Researcher: A tryptophan sits on a loop of the target, a NUDIX domain-containing protein from Streptomyces, and a nanobody is set against it. Both chains are numbered sequentially, with no antibody scheme.

The target is MSRAVTSLLRRHRRQLRPDEPRWHPRATGSLALWQLDGDIALVLPTYNQRGWYLPGGALEQDEDPERALSRELLEETGLRRQPLRLLVIESVRADPARGKPAGENYIWQVEPPTRQEWDNIRLPPQELKDKRLVPPSDLGQFVRPALERRIRTALKAQATNTTLYLPPSH

The starting nanobody is QVQLVESGGGLVQAGDSLRLSCAASGRISSKWDRGWFRQAPGKERERVASISGRSGRTDYADSVKGRFTISRDNAKRTLYLQMNTLKPEDTAVYYCAARDKYLEDYWGQGTQVTVSS

Folding the sequences together gives this model.
């Protein structure tokens, strides 16, 4: 992670309210904007009927966000990938009624798979039941509005060669 | 659908021990974090203990350190809370929780623990 990104993350974390509930120190995830020919890779968990997700997942304790992304991609797809660039830092508001702490999502640009690599992915059957390449125009059919917004922000960051901060939605 | 069901609560006297159990049904992964929370009347829900799915590392609220022990049996998909040296201040509804890798939480309906002096 670059020094500039590290400084942004540190500054952002100072704005979190101290009275937020704590499940663990932080609720932080790393997610991949992983594309092939413009289509976006999505996965479908076995245990969730709420739609599709980006590849990735929560950080382990004391884990760097980049390492978490590489670990999750290896676990989910068998492919070794390093994040190329940070696209989005999203702040997630605590939800005390549901026991959710505040946290962050990091969305990374990732080197595309080849078509053969994609076709040969064997998903871990206890965790994921499906994978799909989805055109950006179809995202709303597959993902919840909050995730669609994250993905579209990441696409904008990619197109403008920037990193965007996504604050908690109202 | 993941479901969590607590059992083992009840009425005990100060100084007694209780062991809570939380049975999980559905596709829950050993990599998920697990926790016990409690809520006393008029108070906010608080974390009592947690265990990291991947590392097995545990964490406890200061008020229960040394008295309570969280553990799990991944083969039975069951989470436990051993509560020793109970105090009236431990009176609350105790909730079992699990957190998936997309940071979605799953909650049981709770079990009452009442500690009389």
């Amino acid at each position: 992670m670059s020094r500039a990104v590290t400084s942004l993350l540190r500054r952002h974390r100072r704005q979190l309210r101290p009275d937020e509930p704590r499940w663990h120190p932080r609720a932080t995830g790393s997610l991949a904007l992983w594309q092939l020919d413009g289509d976006i890779a999505l996965v479908l968990p076995t245990y969730n009927q709420r739609g599709w997700y980006l590849p990735g997942g929560a950080l382990e304790q004391d884990e760097d966000p980049e390492r978490a992304l590489s670990r999750e991609l290896l676990e989910e797809t068998g492919l070794r990938r390093q994040p190329l660039r940070l696209l989005v830092i999203e702040s997630v508001r605590a939800d005390p009624a549901r026991g959710k702490p505040a946290g962050e999502n990091y969305i990374w640009q990732v080197e595309p798979p080849t078509r053969q690599e994609w076709d040969n992915i064997r998903l871990p059957p206890q965790e994921l039941k499906d994978k799909r390449l989805v055109p950006p125009s179809d995202l709303g059919q597959f993902v919840r509005p909050a995730l669609e917004r994250r993905i579209r922000t990441a696409l904008k960051a990619q197109a403008t060669n920037t990193t965007l901060y996504l604050p908690p939605s109202h | 659908q993941v479901q969590l069901v607590e059992s083992g609560g009840g009425l005990v006297q100060a100084g007694d021990s209780l062991r809570l159990s939380c049975a999980a049904s559905g596709r829950i992964s050993s990599k998920w974090d697990r926790g016990w929370f409690r809520q006393a009347p008029g108070k906010e829900r608080e974390r009592v203990a947690s265990i990291s799915g991947r590392s097995g590392r545990t964490d406890y609220a200061d008020s229960v350190k040394g008295r309570f022990t969280i553990s799990r049996d991944n083969a039975k998909r069951t989470l436990y809370l051993q509560m020793n040296t109970l105090k009236p201040e431990d009176t609350a509804v105790y909730y079992c929780a699990a957190r998936d890798k997309y940071l979605e939480d799953y909650w049981g309906q709770g079990t009452q623990v009442t500690v009389s002096s």

Modeller: That tryptophan is the target's W23, touched by several binder residues, while the binder's CDR3 reaches toward the target's Y47, E72 and E76. All the complexes here are models, and every outcome is a prediction drawn from them, not a measurement.

Researcher: In the binder's CDR3, D100 rests against the target's Y47. What does D100R do?

Modeller: It scores far below the starting design, which remains the current lead. The complex has no reliable pose, so no new contacts can be read. A long, positive side chain may be unwelcome so near the target's R50.

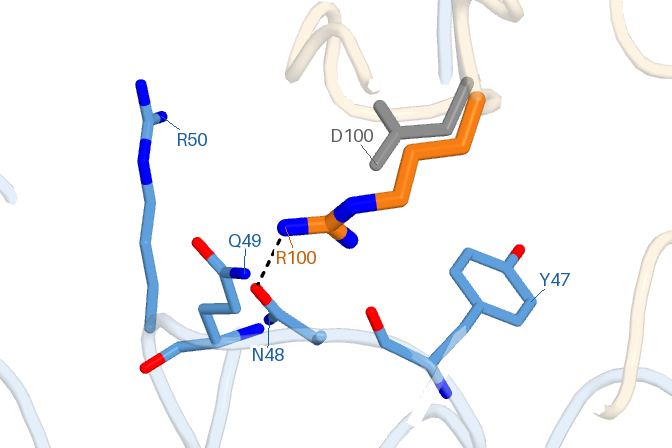
D100R beside the target's Y47, N48, Q49 and R50, with the old side chain gray, the new one orange and target residues blue. Here and below, any dashes link polar atoms that lie close in one sampled model; a bond that most other predictions lack is treated as absent in the text.

Researcher: Take W32D+L103F. W32 in CDR1 also leans on the target's Y47, and L103 in CDR3 lies against its A27, T28 and A58.

Modeller: The design scores below the current lead, and its placement on the target is uncertain. Aspartate removes an aromatic partner for Y47, and phenylalanine may crowd the leucine's spot, but the two effects cannot be separated.

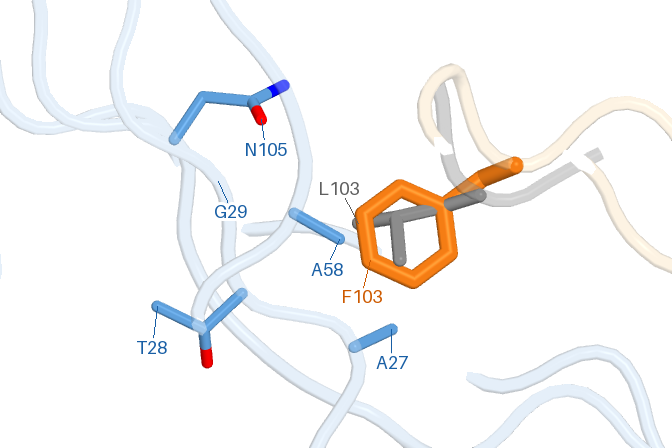
L103F with the target's A27, T28, G29, A58 and N105.

Researcher: R57 in CDR2 touches the target's Q61 and forms a salt bridge with its D62. How does R57I fare?

Modeller: About level with the current lead, so it is not kept. Isoleucine only grazes Q61, and the salt bridge is gone. That charge pair seems dispensable, though new hydrogen bonds from CDR3 could be compensating.

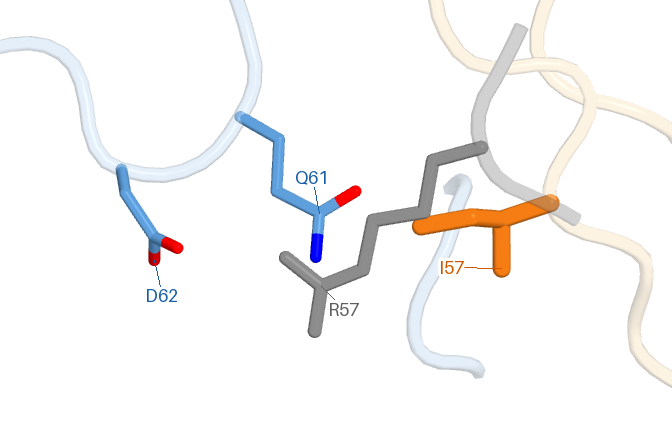
R57I next to the target's Q61 and D62.

Researcher: And R54K? This CDR2 arginine pairs with the target's E60, E72 and E75, close to its positively charged R71.

Modeller: The score hardly moves, and the current lead stands. Lysine keeps the bridges to E60 and E75 but misses E72, and R71 is still near. Either positive side chain appears acceptable.

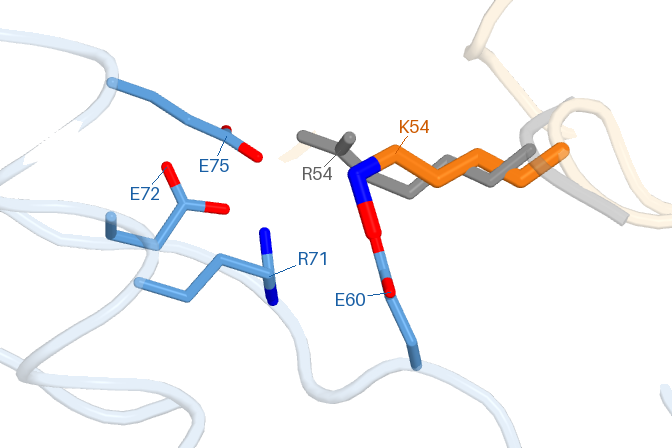
R54K among the target's E60, R71, E72 and E75.

Researcher: Y106 in CDR3 just brushes the target's Y47. What about Y106R?

Modeller: That design ties, roughly, with the current lead and is set aside. The arginine settles against the target's Q49, while the binder's E104 loses its salt bridge to the target's K100. These changes may offset each other.

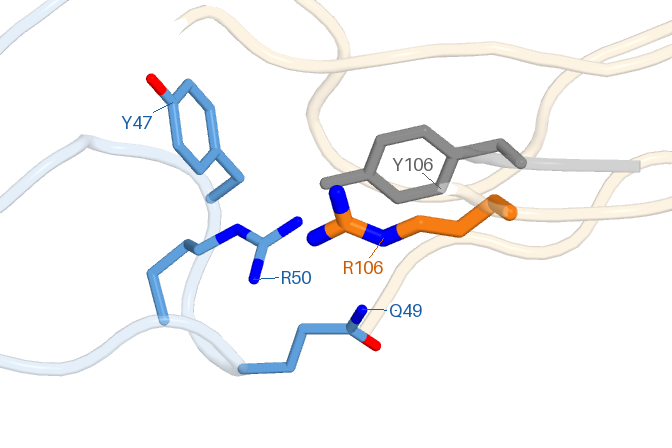
Y106R near the target's Y47, Q49 and R50.

Researcher: Consider K31N+E104W. K31 in CDR1 makes only glancing contact with the target's E75 and E127, whereas E104 in CDR3 bridges to its K100 and R144.

Modeller: Together they score far below the current lead, with no trustworthy pose. Replacing an acid between positive partners with a bulky neutral ring is a plausible cause. But K31N also removes a charge near opposite charges, so neither can be singled out.

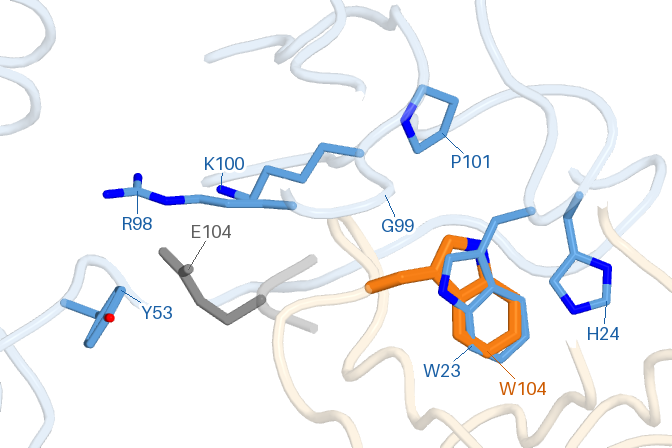
E104W, laid onto the earlier design's pose, with the target's W23, H24, Y53, R98, G99, K100 and P101.

Researcher: Back at the binder's R54, with its bridges to the target's E60, E72 and E75, what happens with R54G?

Modeller: It scores much the same as the current lead, which stays. Glycine holds no lasting contact with the target, and a few hydrogen bonds appear elsewhere. With arginine, lysine and glycine all comparable, these bridges probably add little, perhaps because desolvation and repulsion from R71 cancel their benefit.

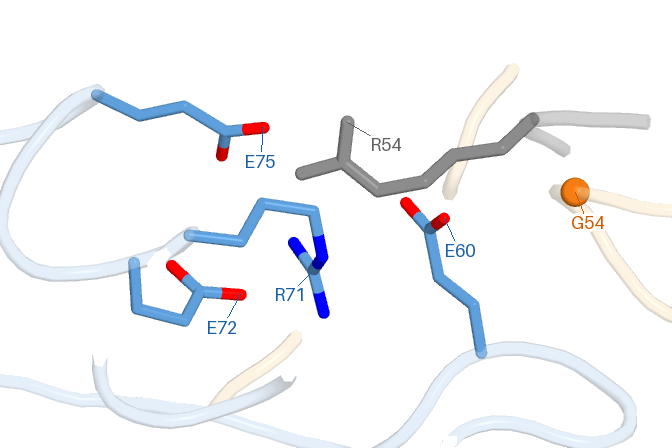
R54G facing the target's E60, R71, E72 and E75.

Researcher: S52 in CDR2 scarcely reaches the target's E60. How does S52K compare?

Modeller: There is no real difference, and it is not carried forward. The lysine skims the target's H24 and forms no bridge with E60, so its charge apparently finds no use.

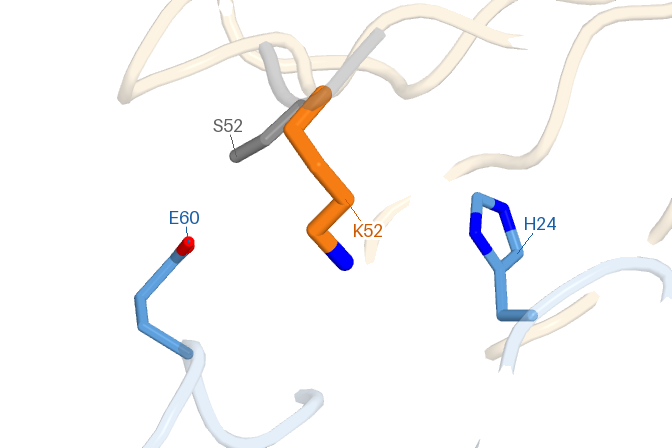
S52K with the target's H24 and E60.

Researcher: What of R54W+K101H? R54 has the glutamate partners already described. K101 in CDR3 lies on the target's G57, bonds backbone to backbone with its A58, and bridges to its E72 and E76.

Modeller: This design falls far below the current lead and yields no dependable pose. Since position 54 tolerates glycine, suspicion rests on K101H: histidine is shorter and mostly uncharged, a poor match for those glutamates. A clash from the new tryptophan remains possible, though.

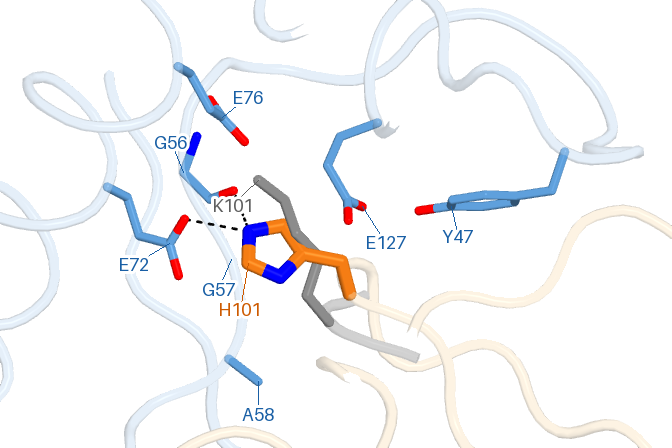
K101H with the target's Y47, G56, G57, A58, E72, E76 and E127.

Researcher: G35, at the end of CDR1, is only just in contact with the target's W23. What does G35M give?

Modeller: It scores above the starting design and becomes the current lead. The methionine itself has no consistent target contact, so the contacts do not readily explain the gain. The binder's D33 and F37 leave W23, and F37 now meets the target's G99. Methionine may fill space within the nanobody and alter how its face is presented.

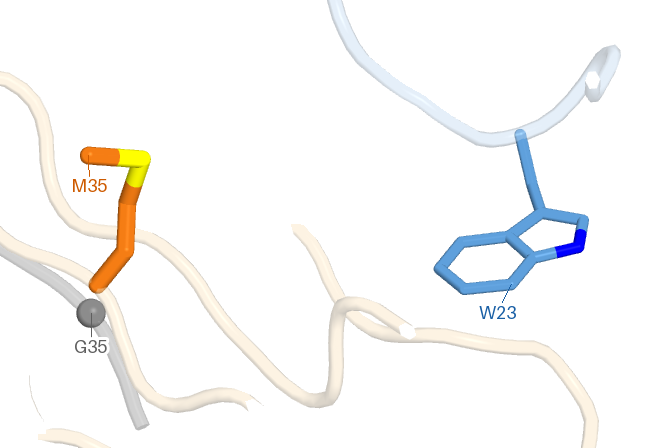
G35M and the target's W23.

Researcher: With M35 in place, R27 in CDR1 hydrogen bonds to the backbone of the target's P125. And R27K?

Modeller: Its score is on a par with the current lead, so arginine stays. Lysine lies along the target's T46 and Y47 instead, which suggests the bond to P125 is not essential.

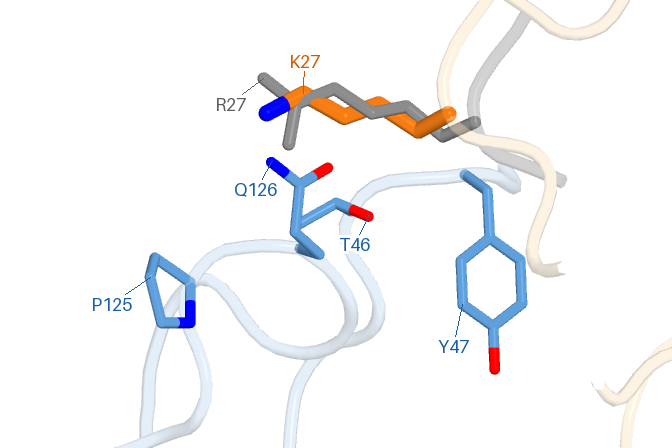
R27K beside the target's T46, Y47, P125 and Q126.

Researcher: Y102 in CDR3 sits against the target's P45, Y47 and Y53 and hydrogen bonds to its E76. How about Y102W?

Modeller: Tryptophan scores above the current lead and is carried forward. It keeps P45 and Y53, reaches the target's V43, and trades the E76 bond for one to the backbone of the target's L54. The larger ring probably fills this hydrophobic pocket more fully while its NH finds a partner. The target's Y47 now gets a hydrogen bond from the binder's D100 and packing from Y106.

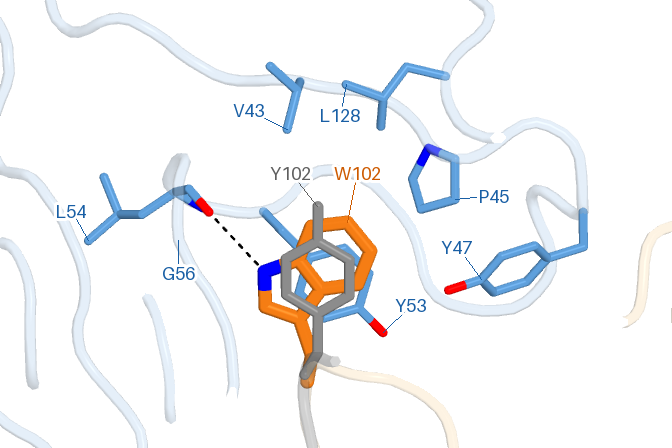
Y102W among the target's V43, P45, Y47, Y53, L54, G56 and L128.

Researcher: Take W102Y+L103F. W102 has the contacts just described, and L103 now touches the target's R26, A27, A58 and K100, with a backbone hydrogen bond to its R98.

Modeller: The pair scores below the current lead and is dropped. Tyrosine loses the target's V43 and L54, while phenylalanine lies on its A27, T28 and A58 without the R98 bond. Undoing the tryptophan could account for the decline by itself. Both designs containing L103F score lower, but neither isolates it.

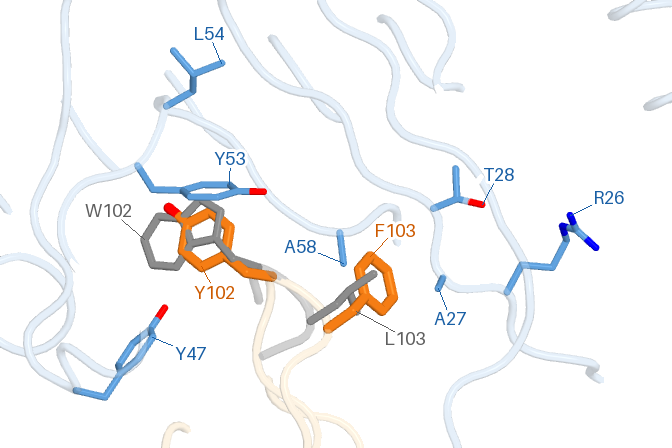
W102Y+L103F with the target's R26, A27, T28, Y47, Y53, L54 and A58.

Researcher: What about S52R+R99Y? S52 now lightly touches the target's W23. R99 in CDR3 hydrogen bonds to the backbone of the target's R98, with their positive charges close together.

Modeller: This design comes out above the current lead and replaces it. The binder's R52 lies against W23 and bonds to the backbone of the target's H24, although it is near the target's positive R26. The binder's Y99 keeps the backbone bond and packs against the target's R98 and K100. Relief of repulsion at 99 and added packing at both positions could each help, and the credit cannot be divided.

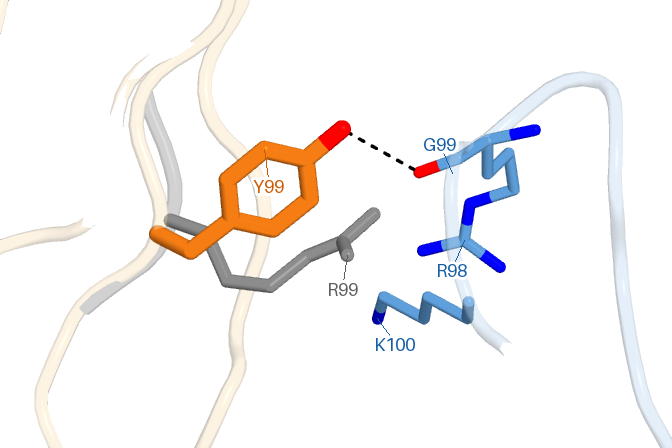
R99Y against the target's R98, G99 and K100.

Researcher: And S29D+D100G? S29 in CDR1 is at the fringe of the target's E127, and D100 packs and hydrogen bonds with its Y47.

Modeller: They score below the current lead and are not adopted. The new aspartate puts negative charge beside E127, and glycine keeps no stable hold on Y47. The binder's E104 also loses its links to the target's R50 and Y53. Either repulsion or a looser CDR3 could be responsible.

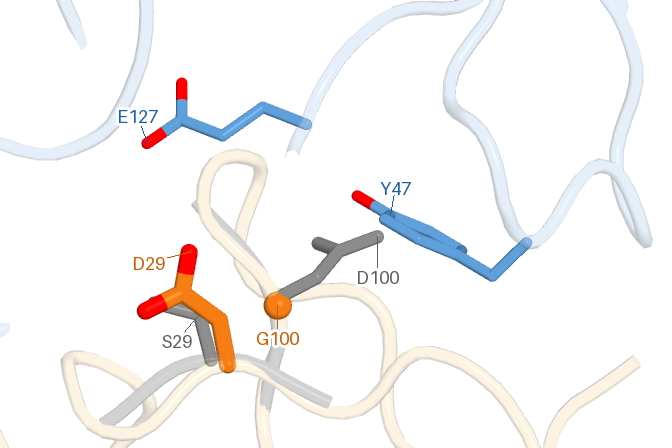
S29D+D100G with the target's Y47 and E127.

Researcher: Which design is best overall?

Modeller: The one carrying G35M+S52R+R99Y+Y102W. It scores far above the start, and its interface is modelled with confidence.

Its sequence is QVQLVESGGGLVQAGDSLRLSCAASGRISSKWDRMWFRQAPGKERERVASIRGRSGRTDYADSVKGRFTISRDNAKRTLYLQMNTLKPEDTAVYYCAAYDKWLEDYWGQGTQVTVSS

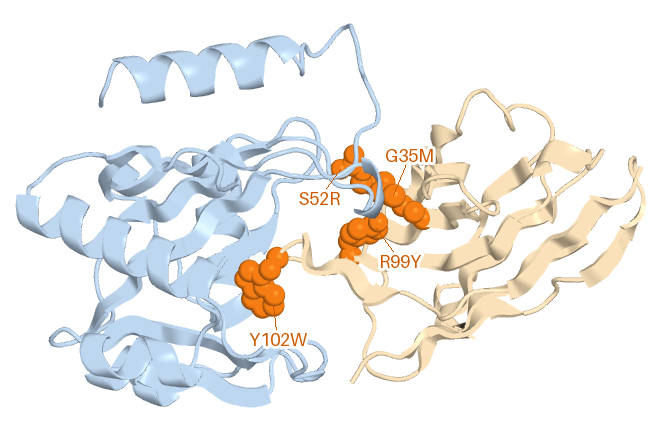
The whole final complex, with the target pale blue, the binder pale orange and the side chains that differ from the start as orange spheres.

Researcher: What does this target want from a binder?

Modeller: The predictions favor an interface carried by CDR3. They prefer tryptophan at 102, in the pocket of the target's V43, P45 and Y53. Around it they support keeping aspartate at 100 by the target's Y47, lysine at 101 for its E72 and E76, leucine at 103, and glutamate at 104 for its R50 and R144, though the evidence for 101, 103 and 104 comes from paired substitutions.

Methionine at 35 is favored, apparently indirectly. So is the combination of arginine at 52, on the target's W23, and tyrosine at 99, against its R98 and K100. Positions 27, 54, 57 and 106 tolerate the substitutions tried singly, so a modelled salt bridge need not mean greater predicted affinity. The clearest thing to avoid is arginine at 100. More tentatively, avoid removing the charges at 101 and 104, losing the aromatic ring at 32, or placing an acid beside the target's E127.